# Tuning a nanobody against a RelE/ParE family toxin

The target is a type II toxin-antitoxin system RelE/ParE family toxin from Alphaproteobacteria.

Target sequence: MAHKIVFRPTAAEDLKQLYLYIAEEAGHDRAGAYLGRIEAACMTLQTFPERGTVRDRVLPGLRIIGFERSAAIAFRVTGDTVEVLRILRRGQDIPDAWPGD

Starting nanobody, numbered sequentially rather than by an antibody scheme: DVQLVESGGGLVQAGGSLRLSCAASGFTIGNSYLYWGRQAPGKGREWVSGIFPYMGFTAYASSVKGRFTISRDNAKNTLYLQMNNLKPEDTALYYCAKLKSPGDPEFYWGQGTQVTVSS

Modelled complex:
């Protein structure tokens, strides 16, 4: 069963900031390619999304998967939807408590 | 086959406006990272503005922020660049680019459309 992938505004902002950071360090072509790869990783969650480290105490249904040892994808599976909540850079802590909706 | 065809370039006086179009075929424009780049004579390629898949947020080079607006029309499978308050230093061949695949840092490009801004 394929799930619908939805990016929360916070995840979209995370992706924008990550892009700008990489573009400053390595140029826009490489930054665009990196964003393409992390987007593809998010899309793999359309099938068998029950992966990663489960962090139910932070937010019910919260799961974390790593990406290229450079970022973590925080998402939640609700029904037939995978909601991408945040894209966290290496060195960012997973919060002990998730902000409200 | 992926194709990108730019149009809308031309000669314009400083302070003027132009709207560039990039007609895309062979892929769905809203599912890919796309950008406008430009190349002035004798200079390297410069990234101008990008638009991201899904949520469609945009980013701009500092030299064009506030003057240029990138957008797309998914129904027409077309990318746009609205250029306002044009300056002579904006003179360049403008091209659109599409990431070939998520794991490959290479891009498909169009042949470009010339923009010339007279002082």
């Amino acid at each position: 069963m394929a799930h619908k992938i939805v990016f929360r505004p916070t995840a979209a902002e995370d992706l924008k900031q990550l892009y700008l950071y990489i573009a400053e360090e390595a140029g826009h072509d490489r930054a665009g390619a990196y964003l393409g790869r992390i987007e593809a990783a998010c899309m793999t969650l359309q099938t068998f999304p029950e992966r990663g480290t489960v962090r139910d105490r932070v937010l019910p249904g919260l799961r974390i998967i790593g990406f290229e040892r450079s970022a973590a994808i925080a998402f939640r599976v609700t029904g037939d939807t995978v909601e991408v909540l945040r894209i966290l850079r290496r060195g960012q802590d997973i919060p002990d408590a998730w902000p409200g909706d | 086959d992926v194709q990108l065809v730019e149009s809308g370039g031309g000669l314009v006086q400083a302070g003027g406006s132009l709207r560039l179009s990039c007609a895309a075929s062979g892929f769905t424009i809203g599912n890919s990272y796309l950008y406008w780049g430009r190349q002035a004579p004798g200079k390297g390629r410069e990234w101008v503005s990008g638009i991201f898949p899904y949520m469609g947020f945009t980013a701009y080079a500092s030299s064009v922020k506030g003057r240029f607006t990138i957008s797309r029309d998914n129904a027409k499978n077309t990318l746009y660049l609205q250029m306002n308050n044009l300056k002579p230093e904006d003179t360049a061949l403008y091209y659109c680019a599409k990431l070939k695949s998520p794991g490959d840092p290479e891009f498909y490009w169009g042949q470009g459309t010339q923009v010339t801004v007279s002082s």

All structures and binding effects described here are computational predictions, not experimental measurements.

## Trial 1: Y33A+G103W

With Y33A+G103W, predicted affinity decreases, so the starting design remains the incumbent, the best design so far. In CDR1, binder Tyr33 hydrogen-bonds to target Tyr19 and rests against both that residue and target Gly32. Alanine has neither the ring nor the hydroxyl for this job. Meanwhile, tryptophan adds bulk in CDR3, where Gly103 only grazes target Arg37. The variant cannot be placed reliably on the target, and either change could be responsible.

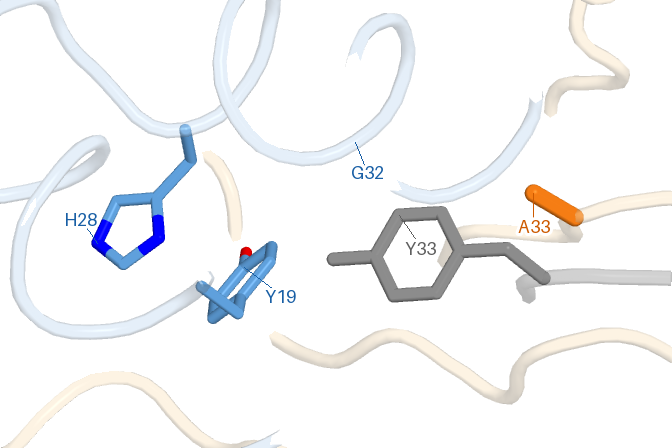
Y33A near target Tyr19, His28 and Gly32, with the old side chain in gray, the new one in orange and target residues in blue. Throughout, dashed lines are the polar contacts of just the one model drawn; the discussion ignores those that don't recur across predictions.

## Trial 2: D104V+F107H

The CDR3 pair D104V+F107H lowers predicted affinity. Binder Asp104 has only a glancing contact with target Ala33, while binder Phe107 leans on target Asp29. Histidine might seem a natural partner for an aspartate, but it is often uncharged and offers less hydrophobic surface than phenylalanine. With no dependable model of the complex, its effect cannot be separated from that of the valine.

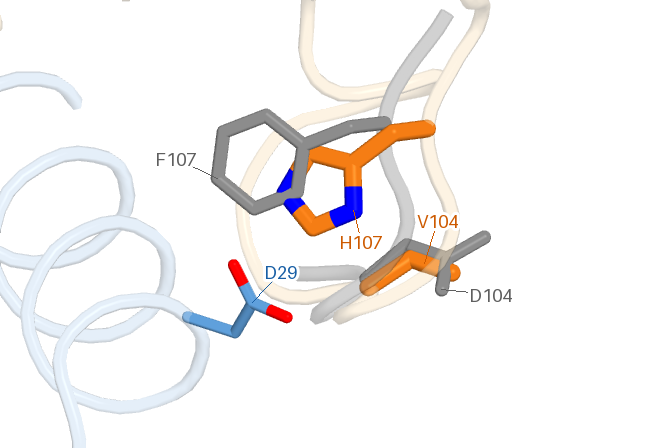
F107H and D104V, shown with target Asp29.

## Trial 3: F57I+F107H

F57I+F107H also decreases predicted affinity. Binder Phe57, in CDR2, lies against target Leu15 and Lys16. Isoleucine is still hydrophobic, but its shorter, branched shape may cover that patch less well. The variant's position is uncertain, however, and F107H, beside target Asp29, could account for both this loss and the previous one.

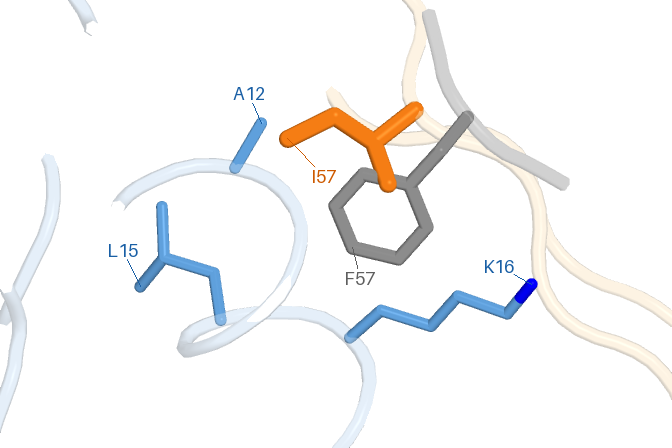
F57I beside target Ala12, Leu15 and Lys16.

## Trial 4: F52N+F57Y

After F52N+F57Y, predicted affinity decreases and the starting design stays. Binder Phe52 spans target Tyr19 and Leu35, a hydrophobic surface that a small, polar asparagine would probably serve poorly. F57Y is more conservative, adding a hydroxyl to the ring beside target Leu15 and Lys16. Chemistry casts more suspicion on F52N, but there is no trustworthy pose to check this against.

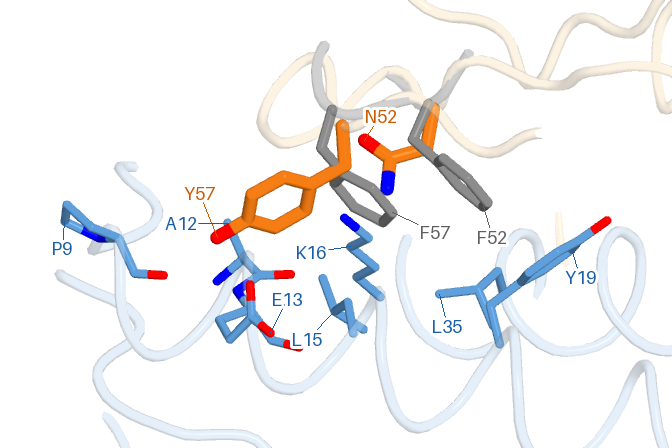
F57Y and F52N laid onto the earlier design's pose, with target residues including Leu15, Lys16, Tyr19 and Leu35.

## Trial 5: P102A

P102A alone increases predicted affinity and gives a new incumbent. Binder Pro102 sits against target Gly36 and Ala40, which alanine only brushes, so the local contacts do not explain the gain.

Elsewhere, binder Tyr54, Met55 and Phe57 pick up target Leu15, Pro9 and Glu13, respectively. Binder Tyr33 leaves target Gly32, binder Trp47 no longer rests on target Tyr19, and binder Tyr35 loses its hydrogen bond to target Asp29. Removing proline's backbone constraint may let the wider interface settle differently.

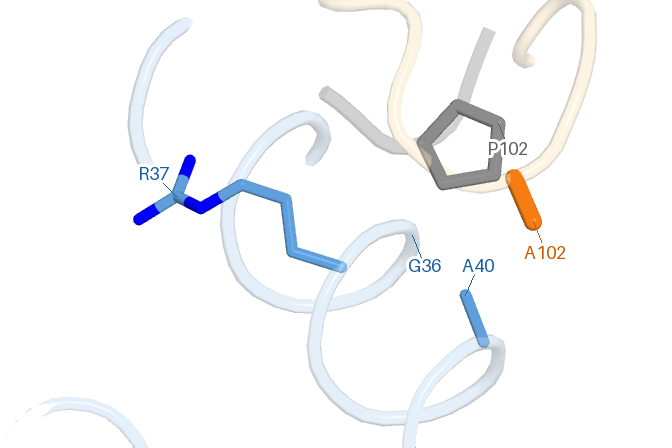
P102A opposite target Gly36, Arg37 and Ala40.

## Trial 6: F57Y+A102H

F57Y+A102H leaves predicted affinity about the same, and neither change is kept. Binder Tyr57 retains contact with target Ala12 and Glu13, adds target Lys16 and hydrogen-bonds to the backbone of target Pro9. Binder His102 meets target Glu39 and Ala40, and binder Pro105 reaches target Ala33. Extra contacts need not help, perhaps because polar groups must give up water to make them.

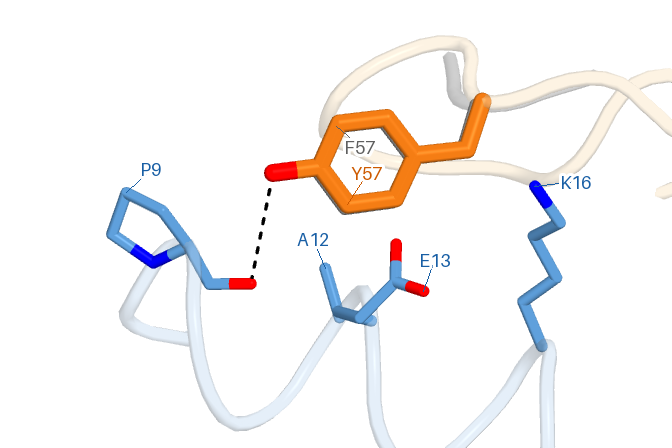
F57Y with target Pro9, Ala12, Glu13 and Lys16.

## Trial 7: Y33E+L99Q

With Y33E+L99Q, predicted affinity decreases sharply. In the incumbent, Tyr33 lies against target Tyr19 and Leu35 and hydrogen-bonds to the former, while binder Leu99 covers target Gly32. The changes bring a charge and a polar amide to this largely nonpolar patch, where burying them is probably costly. No reliable pose emerges.

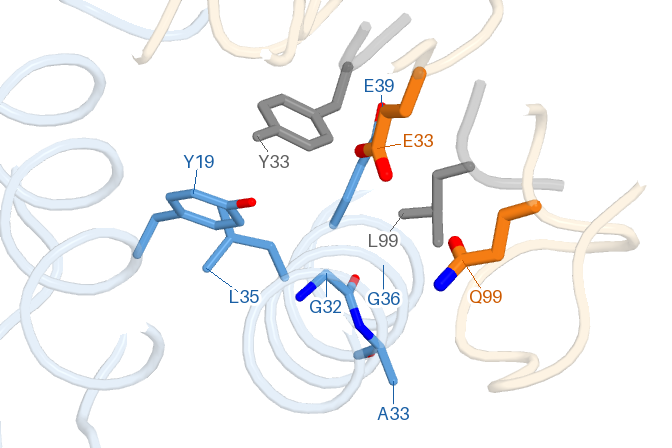
Y33E and L99Q near target residues including Tyr19, Gly32 and Leu35.

## Trial 8: Y54L+G103T

Y54L+G103T brings a decrease in predicted affinity. Like tyrosine, binder Leu54 contacts target Phe7, Glu39 and Met43, but it loses target Leu15 and the hydrogen bond to Glu39. Binder Thr103 finds no lasting partner where glycine skimmed target Gly36 and Arg37. The nanobody also shifts, restoring its Tyr35 bond to target Asp29 but drawing its Tyr33 off target Leu35. Neither change can be blamed alone.

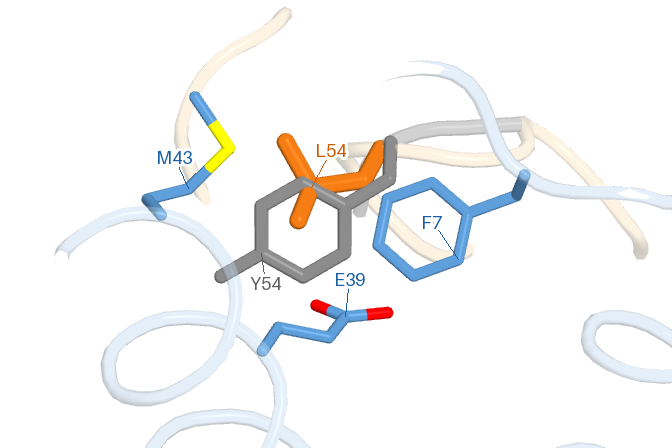
Y54L with target Phe7, Glu39 and Met43, the old binder laid onto the new pose.

## Trial 9: L99N+A102M

L99N+A102M decreases predicted affinity. Binder Leu99 covers target Gly32, whereas asparagine makes no consistent contact. Binder Met102 fits more closely against target Gly36 and Ala40 than alanine does, but the pose moves and binder Tyr54 loses target Phe7. As in trial 7, losing a hydrophobic side chain at position 99 is a plausible cause, though it is not isolated.

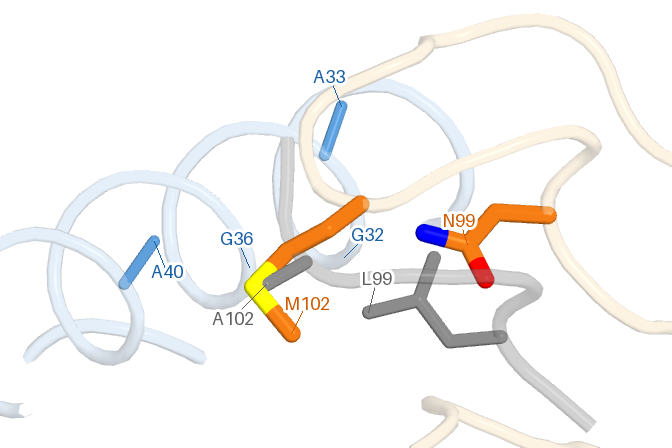
A102M and L99N along target Gly32, Ala33, Gly36 and Ala40.

## Trial 10: N31D+M55S

With N31D+M55S, predicted affinity increases, and both changes join P102A in the incumbent. Binder Met55 rests on target Pro9 and Ala12. The smaller serine instead sits against target Phe7 and hydrogen-bonds to target Glu39 through both backbone and side chain. The pose shifts, and binder Tyr35 regains its bond to target Asp29.

Serine's hydroxyl suits a carboxylate, making M55S the likelier contributor. Binder residue 31 has no stable contact before or after, but a longer-range effect of its new charge remains possible.

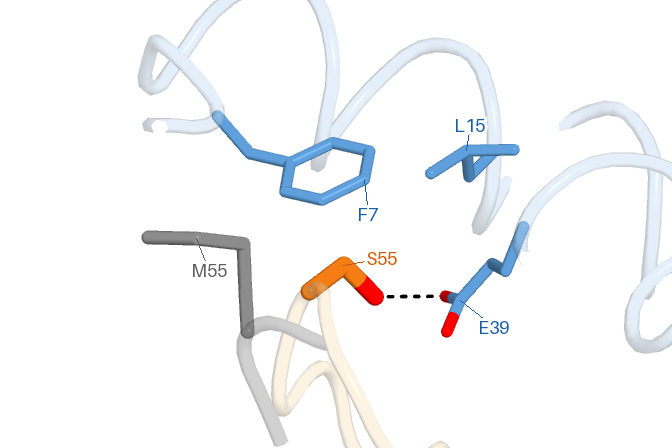
M55S with target Phe7, Leu15 and Glu39, the old binder laid onto the new pose.

## Trial 11: F52K+T58W

F52K+T58W causes a large decrease in predicted affinity. Binder Phe52 now contacts target Tyr19, Gly32, Leu35 and Glu39. Lysine could in principle pair with the glutamate, but it would replace a broad ring with a charge among mostly nonpolar neighbors. Tryptophan also adds bulk where binder Thr58 just reaches target Lys16. The complex is too uncertain to distinguish these explanations.

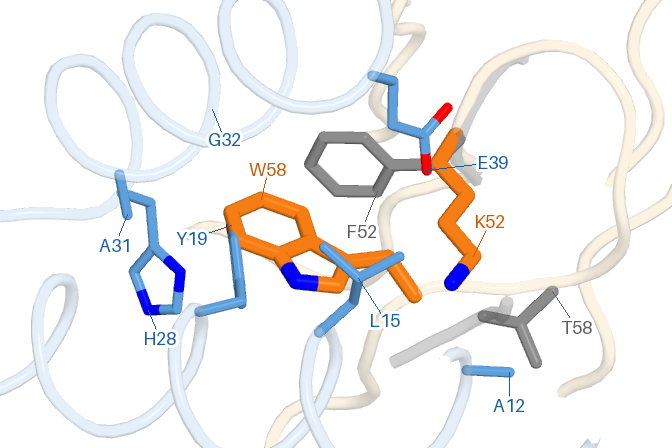
F52K and T58W laid onto the earlier design's pose, with target residues including Tyr19, Gly32 and Glu39.

## Trial 12: D104S

Under D104S, predicted affinity is essentially unchanged, and the incumbent keeps its aspartate. Binder Asp104 has no persistent contact, and serine only grazes target Ala33. Although binder Phe57 gains target Leu35 elsewhere, the charge at position 104 appears to matter little.

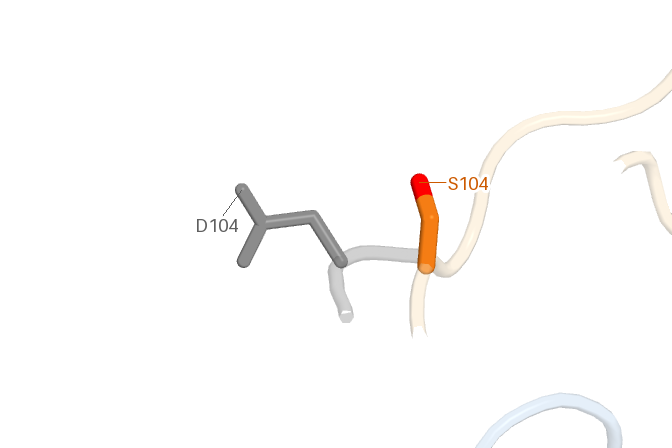
D104S, with no target residue close enough to be drawn.

## Trial 13: Y54L+F107Y

Combining Y54L+F107Y decreases predicted affinity. Binder Leu54 preserves the contacts with target Phe7, Glu39 and Met43, including the bond from its backbone to Glu39. Binder Tyr107 stays against target Asp29 and adds hydrogen bonds to the target backbone at Asp29 and Ala33. These contacts do not explain the loss.

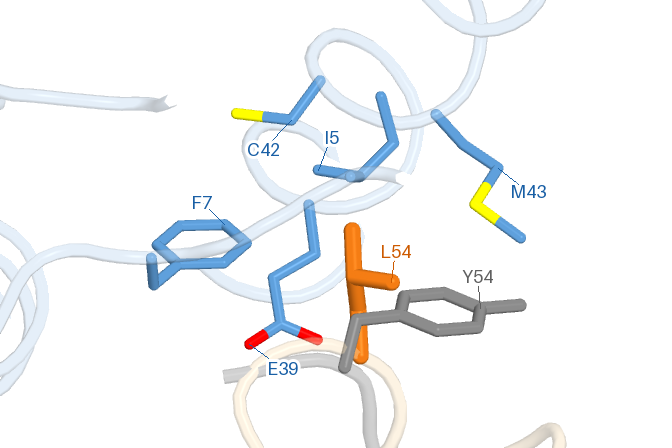
Y54L among target Ile5, Phe7, Glu39, Cys42 and Met43.

## Trial 14: I29V+Y54L

I29V+Y54L increases predicted affinity, and both changes enter the incumbent. Binder Leu54 keeps tyrosine's contacts and also reaches target Ile5, which forms a hydrophobic patch with target Phe7 and Met43. As the nanobody repositions, its Asp31, Tyr33 and Trp47 meet target Met43, Gly36 and Asp29, respectively. Its Tyr33 and Tyr35 give up their hydrogen bonds to target Tyr19 and Asp29.

Binder residue 29 makes no sustained contact in either form. Since Y54L accompanies losses in trials 8 and 13, valine may help indirectly by adjusting the loops, or the earlier partner changes may mask a benefit of leucine.

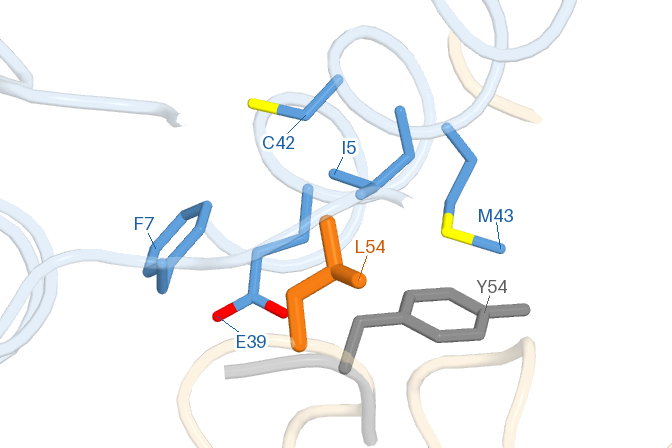
Y54L facing target Ile5, Phe7, Glu39, Cys42 and Met43.

## Trial 15: L54H

With L54H alone, predicted affinity decreases steeply. Binder His54 retains target Phe7, Glu39 and Met43 but loses target Ile5. The pose shifts, and the new contacts of binder Asp31, Tyr33 and Trp47 disappear. The two tyrosine hydrogen bonds return, evidently without compensating. A polar ring seems to suit this hydrophobic patch much less than leucine does.

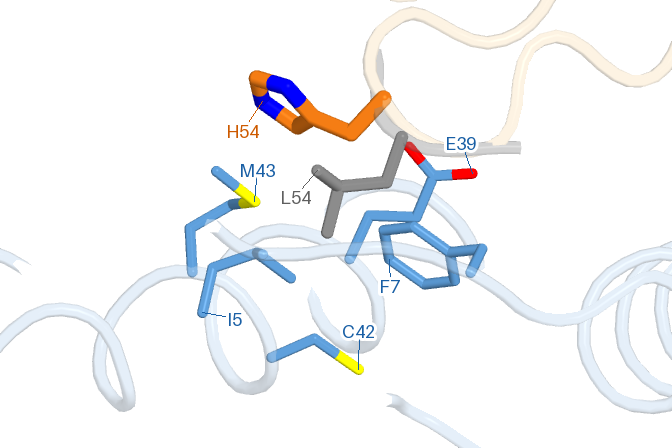
L54H beside target Ile5, Phe7, Glu39, Cys42 and Met43.

## Trial 16: P53M+L99V

P53M+L99V greatly decreases predicted affinity. Binder Pro53 lies against target Glu39 and may shape the loop that hydrogen-bonds to it, a role flexible methionine might not fill. Binder Leu99 now reaches target Gly36 and Arg37, possibly too far for valine. The variant has no convincing placement, so both explanations remain tentative.

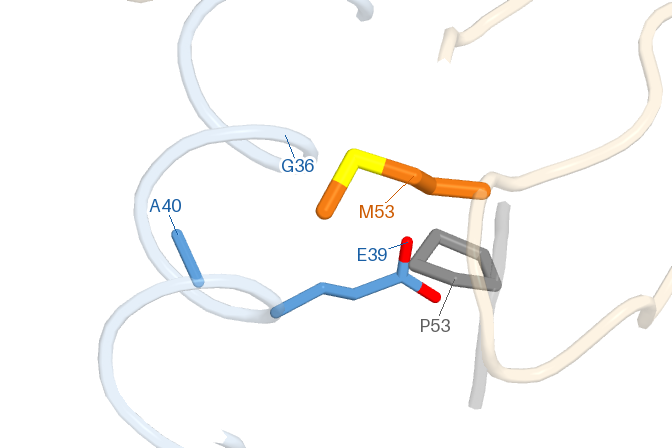
P53M near target Gly36, Glu39 and Ala40.

## Trial 17: L54H+A102D

For L54H+A102D, the decrease in predicted affinity is large. Binder His54 again loses target Ile5 as the pose moves. Binder Ala102 nestles against target Ala40 and Ala41 and bonds through its backbone to target Arg37. Aspartate makes only marginal contact with Arg37 and Ala40, despite arginine's opposite charge. Because L54H alone already causes a large loss, the aspartate's own effect is unclear.

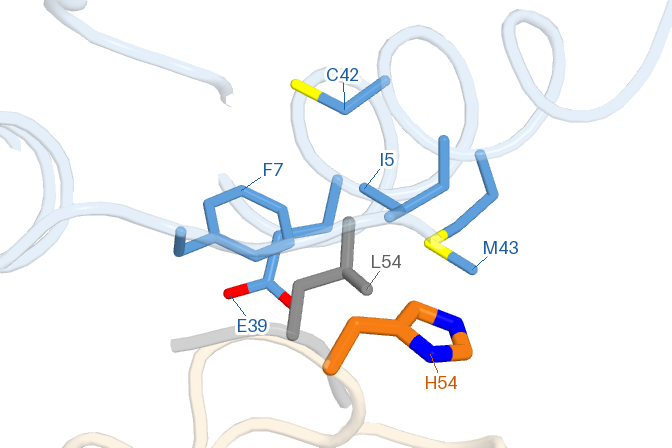
L54H with target Ile5, Phe7, Glu39, Cys42 and Met43.

## Trial 18: Y33L

The single change Y33L sharply decreases predicted affinity. Binder Tyr33 covers target Gly32 and Gly36, whereas leucine reaches only Gly32. The nanobody shifts: its Tyr35 gains hydrogen bonds to target Tyr19 and the His28 backbone, but its Asp31, Trp47 and Phe52 lose contacts. Glycines a helical turn apart leave a flat surface, which probably suits a ring better than a branched side chain.

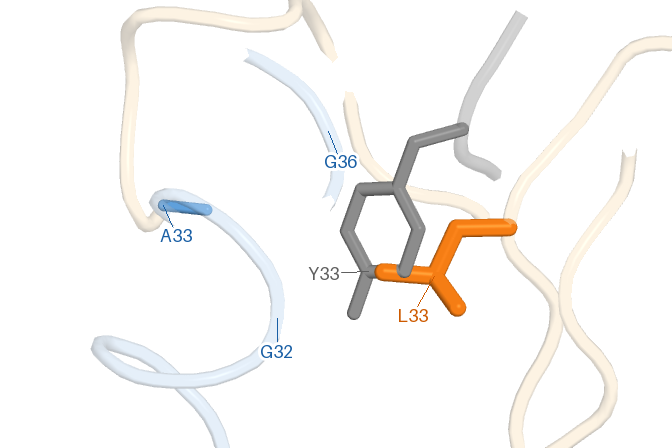
Y33L against target Gly32, Ala33 and Gly36.

## The final design and what this target wants

The best design carries I29V+N31D+Y54L+M55S+P102A. Its predicted affinity is far higher than that of the starting nanobody, and its interface is modelled with confidence.

Final sequence: DVQLVESGGGLVQAGGSLRLSCAASGFTVGDSYLYWGRQAPGKGREWVSGIFPLSGFTAYASSVKGRFTISRDNAKNTLYLQMNNLKPEDTALYYCAKLKSAGDPEFYWGQGTQVTVSS

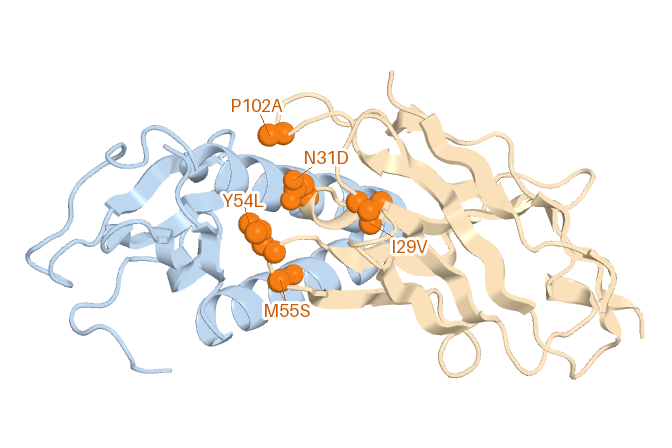
The whole final complex, with the target in pale blue, the binder in pale orange and side chains that differ from the start as orange spheres.

The predictions favor an interface centered on the binder's CDR2. Position 54 does best with an aliphatic leucine against target Ile5, Phe7 and Met43, at least alongside binder Val29. A small hydrogen-bond donor at 55, introduced together with binder Asp31, suits target Glu39, which binder Pro53 also contacts. The rings of binder Phe52 and Phe57 cover the surface around target Leu15, Tyr19 and Leu35.

Along the target helix from Gly32 to Ala41, the predictions favor a flat aromatic ring at binder position 33, leucine at 99 and alanine over proline at 102. Binder Phe107 covers target Ala33, while framework Trp47 meets target His28 and Asp29 nearby.

The clearest changes to avoid are L54H and Y33L, each tested alone. Paired changes argue more tentatively against polar side chains at binder positions 52 and 99, and against replacing Pro53 or Phe107. Overall, the predictions favor close nonpolar fit with well-placed donors for target Glu39; additional hydrogen bonds elsewhere do not reliably increase predicted affinity.